Client: The target is the AraC-type arabinose-binding/dimerisation domain-containing protein from Rhodobacterales: MFDAQGSENVSHPLRVVPLSQLARAGGLGLGAERSYIAPVLFWIAHGQGRLSVGGQLRGYTGHNAIFLPGNLSHGIEISPRCQGTAIFFAEKSMLPFPPNELHLRMQGVQMQSEMNALIEDLRQESQGTSPDRDLVLYHRAALMLLWLNRQAGRPHVPNVQVSDMLRAIAQPKR

The starting minibinder is: GSREKFRAAIIRYIEDGETVYLALLRDENGNVFEFEFDEDDREDLFDDFDVELVAQYEEDDLR

The predicted pose of the binder on its target:
Amino acid sequence: MFDAQGSENVSHPLRVVPLSQLARAGGLGLGAERSYIAPVLFWIAHGQGRLSVGGQLRGYTGHNAIFLPGNLSHGIEISPRCQGTAIFFAEKSMLPFPPNELHLRMQGVQMQSEMNALIEDLRQESQGTSPDRDLVLYHRAALMLLWLNRQAGRPHVPNVQVSDMLRAIAQPKR
Amino acid sequence: GSREKFRAAIIRYIEDGETVYLALLRDENGNVFEFEFDEDDREDLFDDFDVELVAQYEEDDLR
């Protein structure tokens, strides 16, 4: 029997978890570096915090979508005030995952609404008992991941030199 | 709110008609990290991260 789906169960392609639930459960944080065997998507509908990926710190804000491939060491601050969703994918789901980490900021109401709708559709299906639930979850997730990959890449980096900013925040002399 | 303090520099620029910020923050241990955020996120960021803003730039200030 082949059991390469995540959590070693053969049935569930993903789990949908509110960020507030993760904040209460603990075990996520900057100091608790973790590597999930399987990929994860964080959708921050509201809130801010820090994440550490491979030892590099980054900030996140509202309407950020953060995809982390499997076996990537990471930590993430999630406060109780954060609103959003984490999706933990099964390792063998054969979903069209982005090849690398993504960190997208969804600009504009249209993109934010589309992401919210995609996430809500997954949440509703995950809570149902339809005989084809796992198949619907798979296809909805596949379309979402393809949509995210089409948004991939930072919009662009401003043409500025951050060295002045780095010096300004450096440890001051008395 | 959090009482951890951060020393920050921020640059403001216009992208597709929208005000966008890039901020570099330095925590009390010397770790540096960045945020990209828009005007709507600015107040929440300052509420959550206790920021000493030590420099503000416009895009043209930094070649």

Consultant: All structures and binding effects here are computed rather than measured, so they may be mistaken.

Client: What happens when the binder's Arg26 goes to Met?

Consultant: Predicted affinity increases. Both side chains reach from the second strand to Ile169 and Ala170 on a target helix. Methionine probably suits this nonpolar patch because it is long and flexible without carrying a charge. The binder's Val32 also gains contact with target Leu166, and its Phe33 with target Leu30. This design becomes the template, the basis for further substitutions.

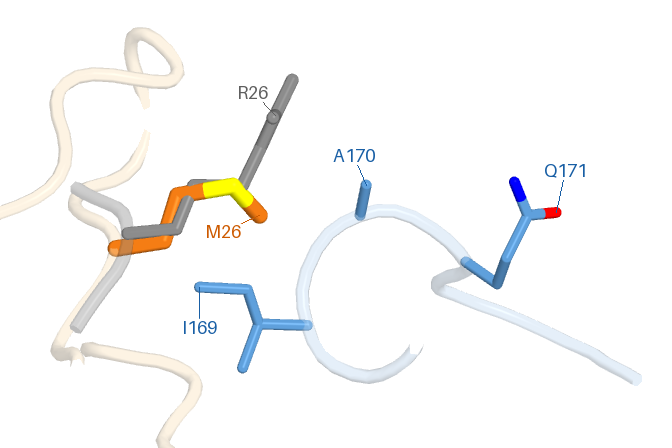
Arg26 to Met beside target Ile169, Ala170 and Gln171, with the old side chain gray, the new one orange and target residues blue. In every panel, a dashed line is a polar contact in that particular model; only those that persist from model to model count as bonds in the text.

Client: And Phe35 to Met, on the binder's third strand?

Consultant: The design ranks lower, so Phe35 stays. Its ring lies against target Gly49, Gly59 and Tyr60, whereas methionine keeps only Gly59 and adds Thr61. Glycines leave the backbone exposed, and a flat ring probably covers that surface better than a flexible chain.

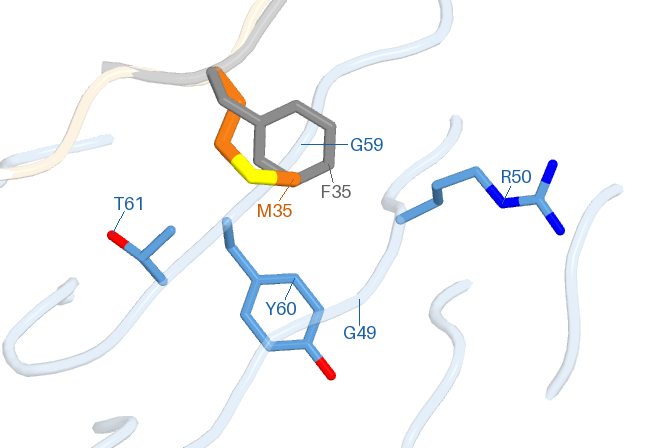
Phe35 to Met, with target Gly49, Arg50, Gly59, Tyr60 and Thr61.

Client: What about Val54 to Ile, in a binder loop?

Consultant: The ranking is essentially unchanged. Either residue touches Ala168 and Ile169 on the target helix, so the extra carbon finds no new partner. The template keeps valine.

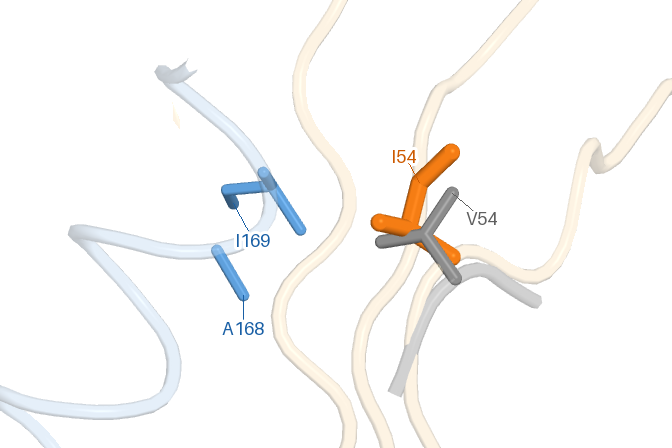
Val54 to Ile, with target Ala168 and Ile169.

Client: How does the binder fare with Phe35 to Asn?

Consultant: It is predicted to bind worse. Asparagine retains target Gly59 but loses Gly49 and Tyr60. A short polar amide seems a poor replacement for the ring's broad face, and it is not adopted.

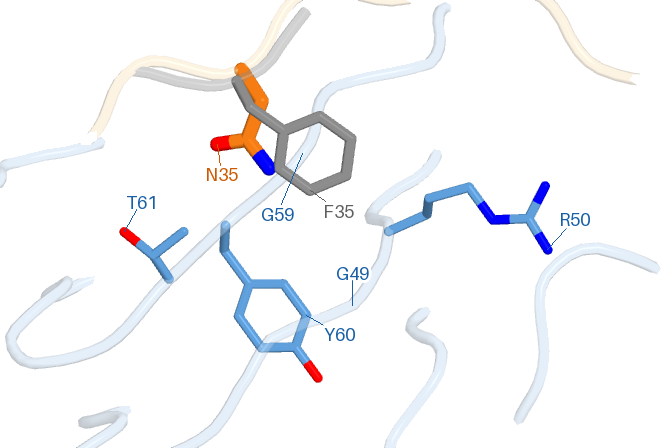
Phe35 to Asn, with target Gly49, Arg50, Gly59, Tyr60 and Thr61.

Client: And Phe35 to Thr?

Consultant: The modelled interface deteriorates, and the template stands. Threonine generally suits strands, but here it reaches only target Gly59. All three replacements lose target Gly49 and Tyr60, along with the contact between binder Phe33 and target Leu30. This suggests that the ring both covers its own patch and helps seat its strand.

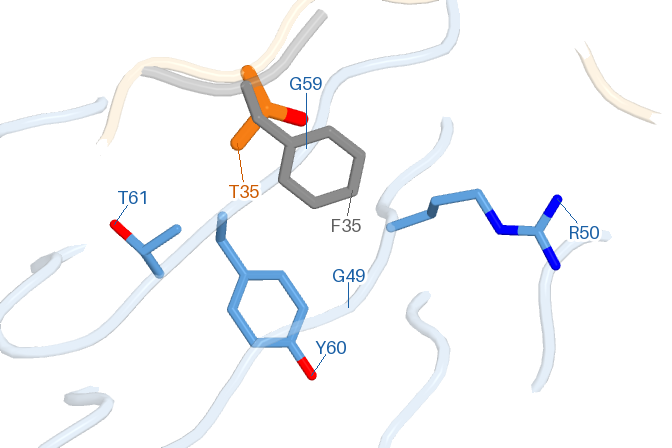
Phe35 to Thr, with target Gly49, Arg50, Gly59, Tyr60 and Thr61.

Client: What does Asp41 to Glu do in the binder's helix?

Consultant: That substitution is expected to enhance affinity. Aspartate only grazes target Thr61 and Gly62. Glutamate, one carbon longer, hydrogen-bonds to the backbone of Gly62 and forms a salt bridge with target Arg105. The added reach plausibly explains the gain in this setting, and Glu41 enters the template.

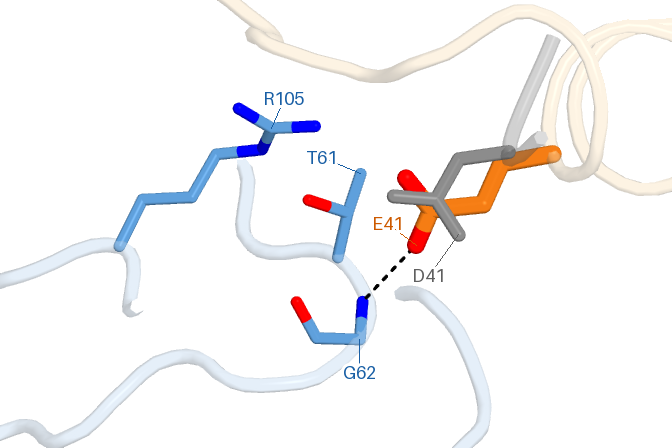
Asp41 to Glu, with target Thr61, Gly62 and Arg105.

Client: Suppose one step combines Val20 to Ala and Phe33 to Asn in the binder.

Consultant: Predicted affinity decreases sharply, and neither is kept. Val20, on the second strand, only brushes target Arg105 and Gln107, and alanine makes no lasting contact. Phe33, on the third, lies against target Leu30, Arg50, Leu57 and Arg58, of which asparagine keeps Arg50 and Leu57. The binder's Phe35 also loses target Tyr60. Removing a ring that suits both leucines and arginine stems looks the likelier cause, but the two substitutions are not separated.

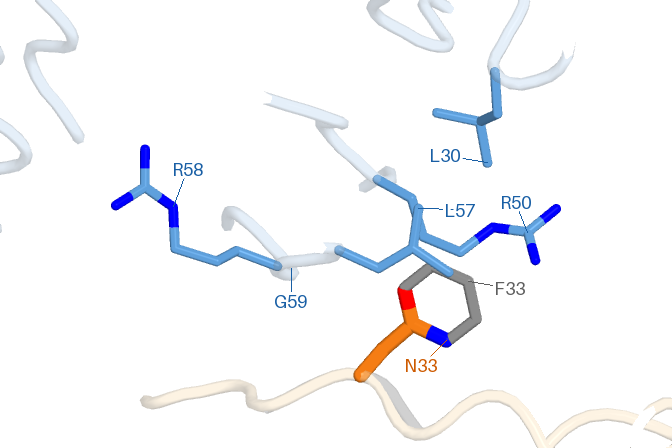
Phe33 to Asn, with target Leu30, Arg50, Leu57, Arg58 and Gly59.

Client: How about Ala8 to Tyr, on the binder's first strand?

Consultant: It ranks about level with the template, which keeps alanine. Both residues make only glancing contact with target Ile169, so the ring adds little to the interface. Elsewhere, binder Asp48 trades a hydrogen bond to target Gln48 for one to Ser79, with no evident net benefit.

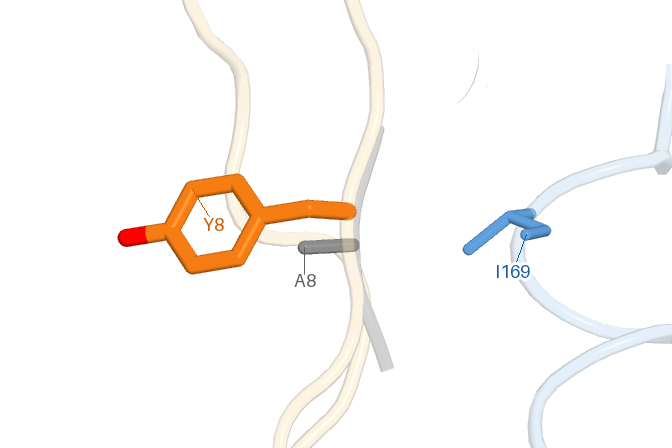
Ala8 to Tyr, with target Ile169.

Client: What comes of the binder's Glu36 to Leu together with Glu41 to Asp?

Consultant: Predicted affinity holds roughly steady. On the third strand, Glu36 touches target Arg105 and makes a backbone hydrogen bond to Thr61, while leucine meets target His156 instead. Asp41 gives up the links to target Gly62 and Arg105 but hydrogen-bonds to Thr61, and binder Glu15 now pairs with Arg105. These exchanges may cancel out, so the advantage of Glu41 could depend on its surroundings. The template retains both glutamates.

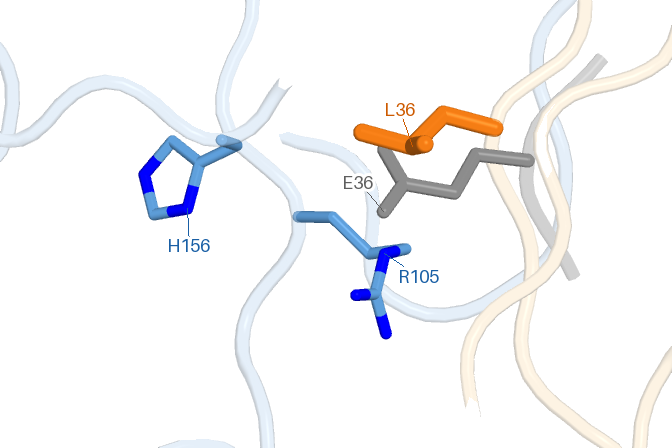
Glu36 to Leu, with target Arg105 and His156.

Client: And Glu15 to Asp, on the binder's first strand?

Consultant: The modelled interface is neither better nor worse. Glutamate rests against target Gln107, and aspartate hydrogen-bonds to it. Either acid seems to suit this polar neighbor, and Glu15 remains.

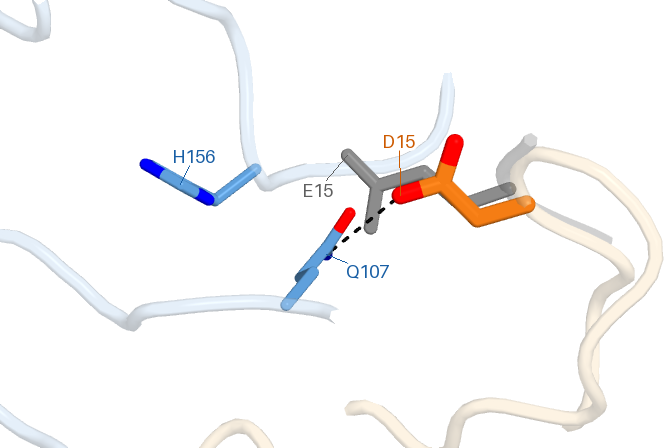
Glu15 to Asp, with target Gln107 and His156.

Client: What if the binder takes Leu24 to Ala and Met26 to Glu?

Consultant: It is predicted to bind far worse, so the pair is dropped. Both positions face the target helix from the second strand. Leu24 touches target Met165 and Leu166, but alanine reaches only Met165. At position 26, glutamate keeps target Ile169 and loses Ala170. Less hydrophobic bulk and a charge beside a nonpolar surface could each hurt, and their shares are unknown.

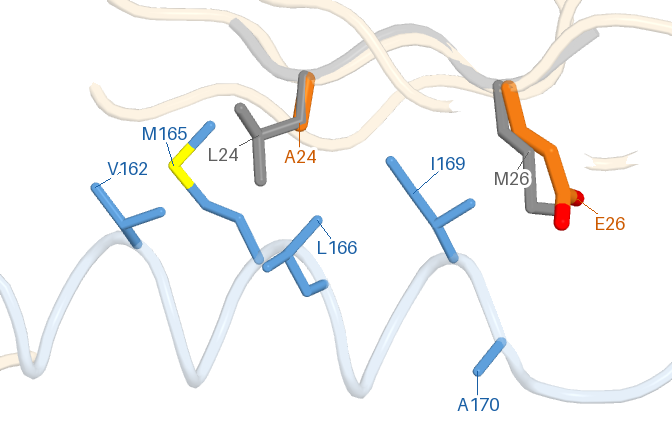
Leu24 to Ala and Met26 to Glu, with target Val162, Met165, Leu166, Ile169 and Ala170.

Client: What is the effect of Ala9 to Ile, on the binder's first strand?

Consultant: It is expected to reduce affinity greatly. Alanine touches target Met165, and isoleucine extends to Ala168 and Ile169 as well. However, binder Val32 loses target Ile169, binder Val54 loses Ala168, and binder Asp48 loses its salt bridge to target Arg81. The branched side chain may wedge the target helix away from its other partners. Ala9 stays.

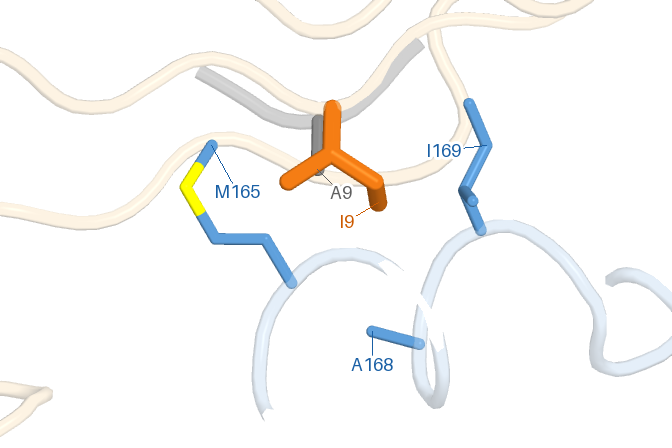
Ala9 to Ile, with target Met165, Ala168 and Ile169.

Client: And the binder's Glu36 to Ser?

Consultant: The ranking hardly moves. Serine loses the contact with target Arg105 but preserves the hydrogen bond to Thr61, which uses the binder's backbone. The side chain appears to matter little, and the template is unchanged.

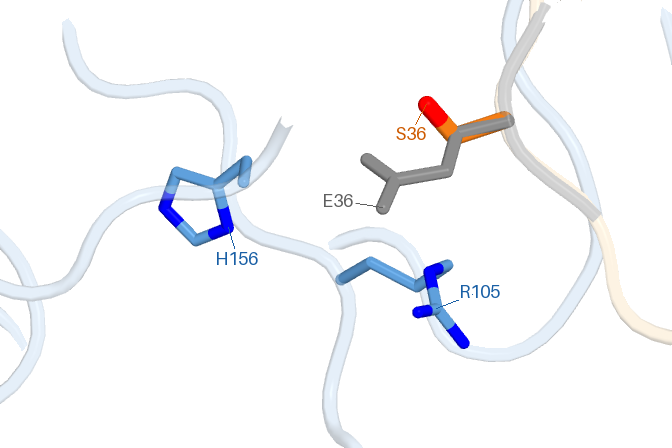
Glu36 to Ser, with target Arg105 and His156.

Client: How do Glu15 to Met and Glu18 to Val work out in the binder?

Consultant: Together they rank lower and are set aside. Position 15 exchanges target Gln107 for His156. Glu18, on the second strand, just skims Gln107, and valine has no stable target partner. Binder Phe33 also loses target Leu30. The area around Gln107 may prefer polar neighbors, though neither substitution can be blamed alone.

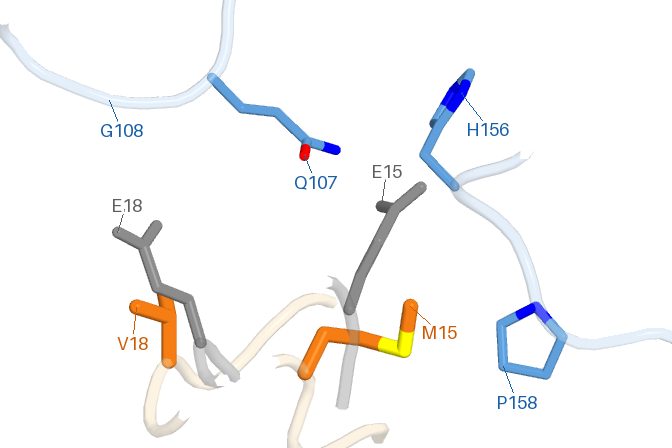
Glu15 to Met and Glu18 to Val, with target Gln107, Gly108, His156 and Pro158.

Client: What about Glu34 to Lys with Asp38 to Ser, both on the binder's third strand?

Consultant: The modelled interface improves, and both join the template. Position 34 keeps its backbone-to-backbone hydrogen bond with target Gly59. Asp38 forms a salt bridge with target Arg105, whereas serine has no persistent target contact. The contacts do not explain the gain. The pair makes a very acidic binder less negative, which might help, but neither substitution earns separate credit.

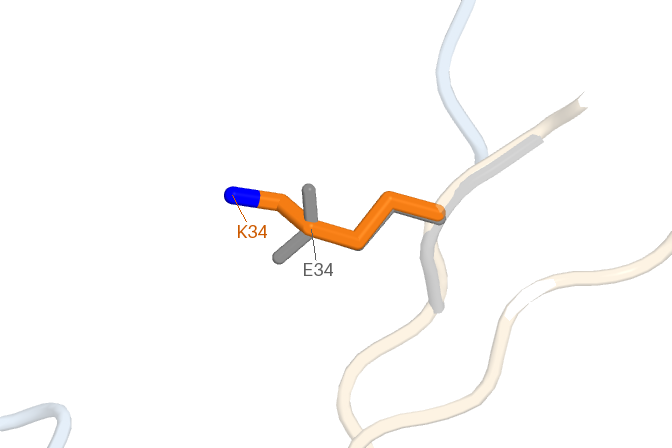
Glu34 to Lys, with no target residue close enough to be drawn.

Client: And the binder's Val54 to Met?

Consultant: Predicted affinity is about the same, so valine stays. Methionine touches target Ala168 and Ile169, just as valine and isoleucine do. Nearby, binder Arg7 swaps a hydrogen bond to the backbone of Ala168 for contact with Ile169. This loop position seems to accept several hydrophobic shapes.

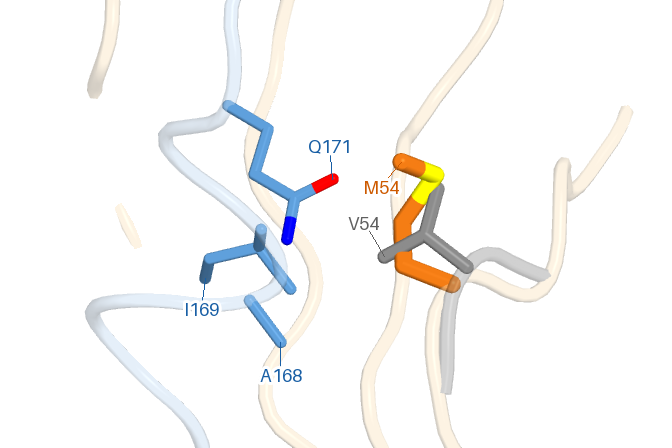
Val54 to Met, with target Ala168, Ile169 and Gln171.

Client: Which design is best overall?

Consultant: The one carrying Arg26 to Met, Glu34 to Lys, Asp38 to Ser and Asp41 to Glu. It ranks far higher than the start, and its interface is predicted with confidence. Its sequence is: GSREKFRAAIIRYIEDGETVYLALLMDENGNVFKFEFSEDEREDLFDDFDVELVAQYEEDDLR

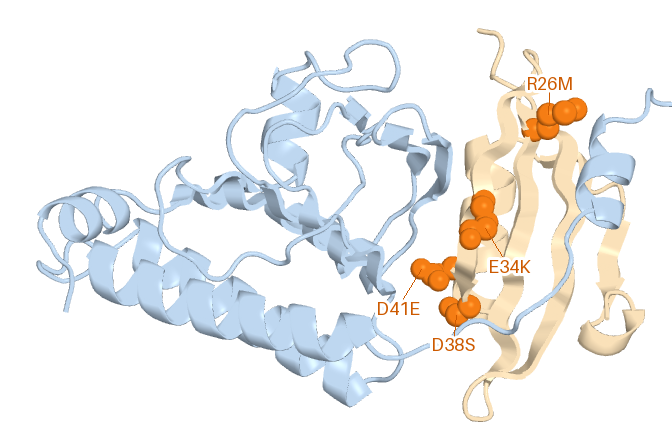
The whole final complex, with the target pale blue, the binder pale orange and the side chains that differ from the start as orange spheres.

Client: So what does this target want from a binder?

Consultant: The predictions favor a fitted hydrophobic surface against the target helix around Met165, Leu166 and Ile169. On the binder, that means methionine rather than arginine at 26, probably a sizeable nonpolar residue such as leucine at 24, and a small one at 9. Valine, isoleucine and methionine all serve at 54.

They also favor a binder strand that pairs with the target's through backbone hydrogen bonds, from position 34 to target Gly59 and from 36 to Thr61. The binder's aromatic rings cover the adjoining surface: Phe35 over target Gly49, Gly59 and Tyr60, and, on less direct evidence, Phe33 among target Leu30, Arg50, Leu57 and Arg58.

Around the edges, the models favor binder Glu41 reaching target Gly62, Lys34 and Ser38 as a pair, and perhaps an acid at 15 near target Gln107. They argue against replacing the binder's two rings with smaller or polar residues, adding bulk at 9, or combining a shortened 24 with a charged 26. Extra contacts alone are no guide, since predicted affinity can fall when a side chain touches more of the target and rise when a salt bridge disappears.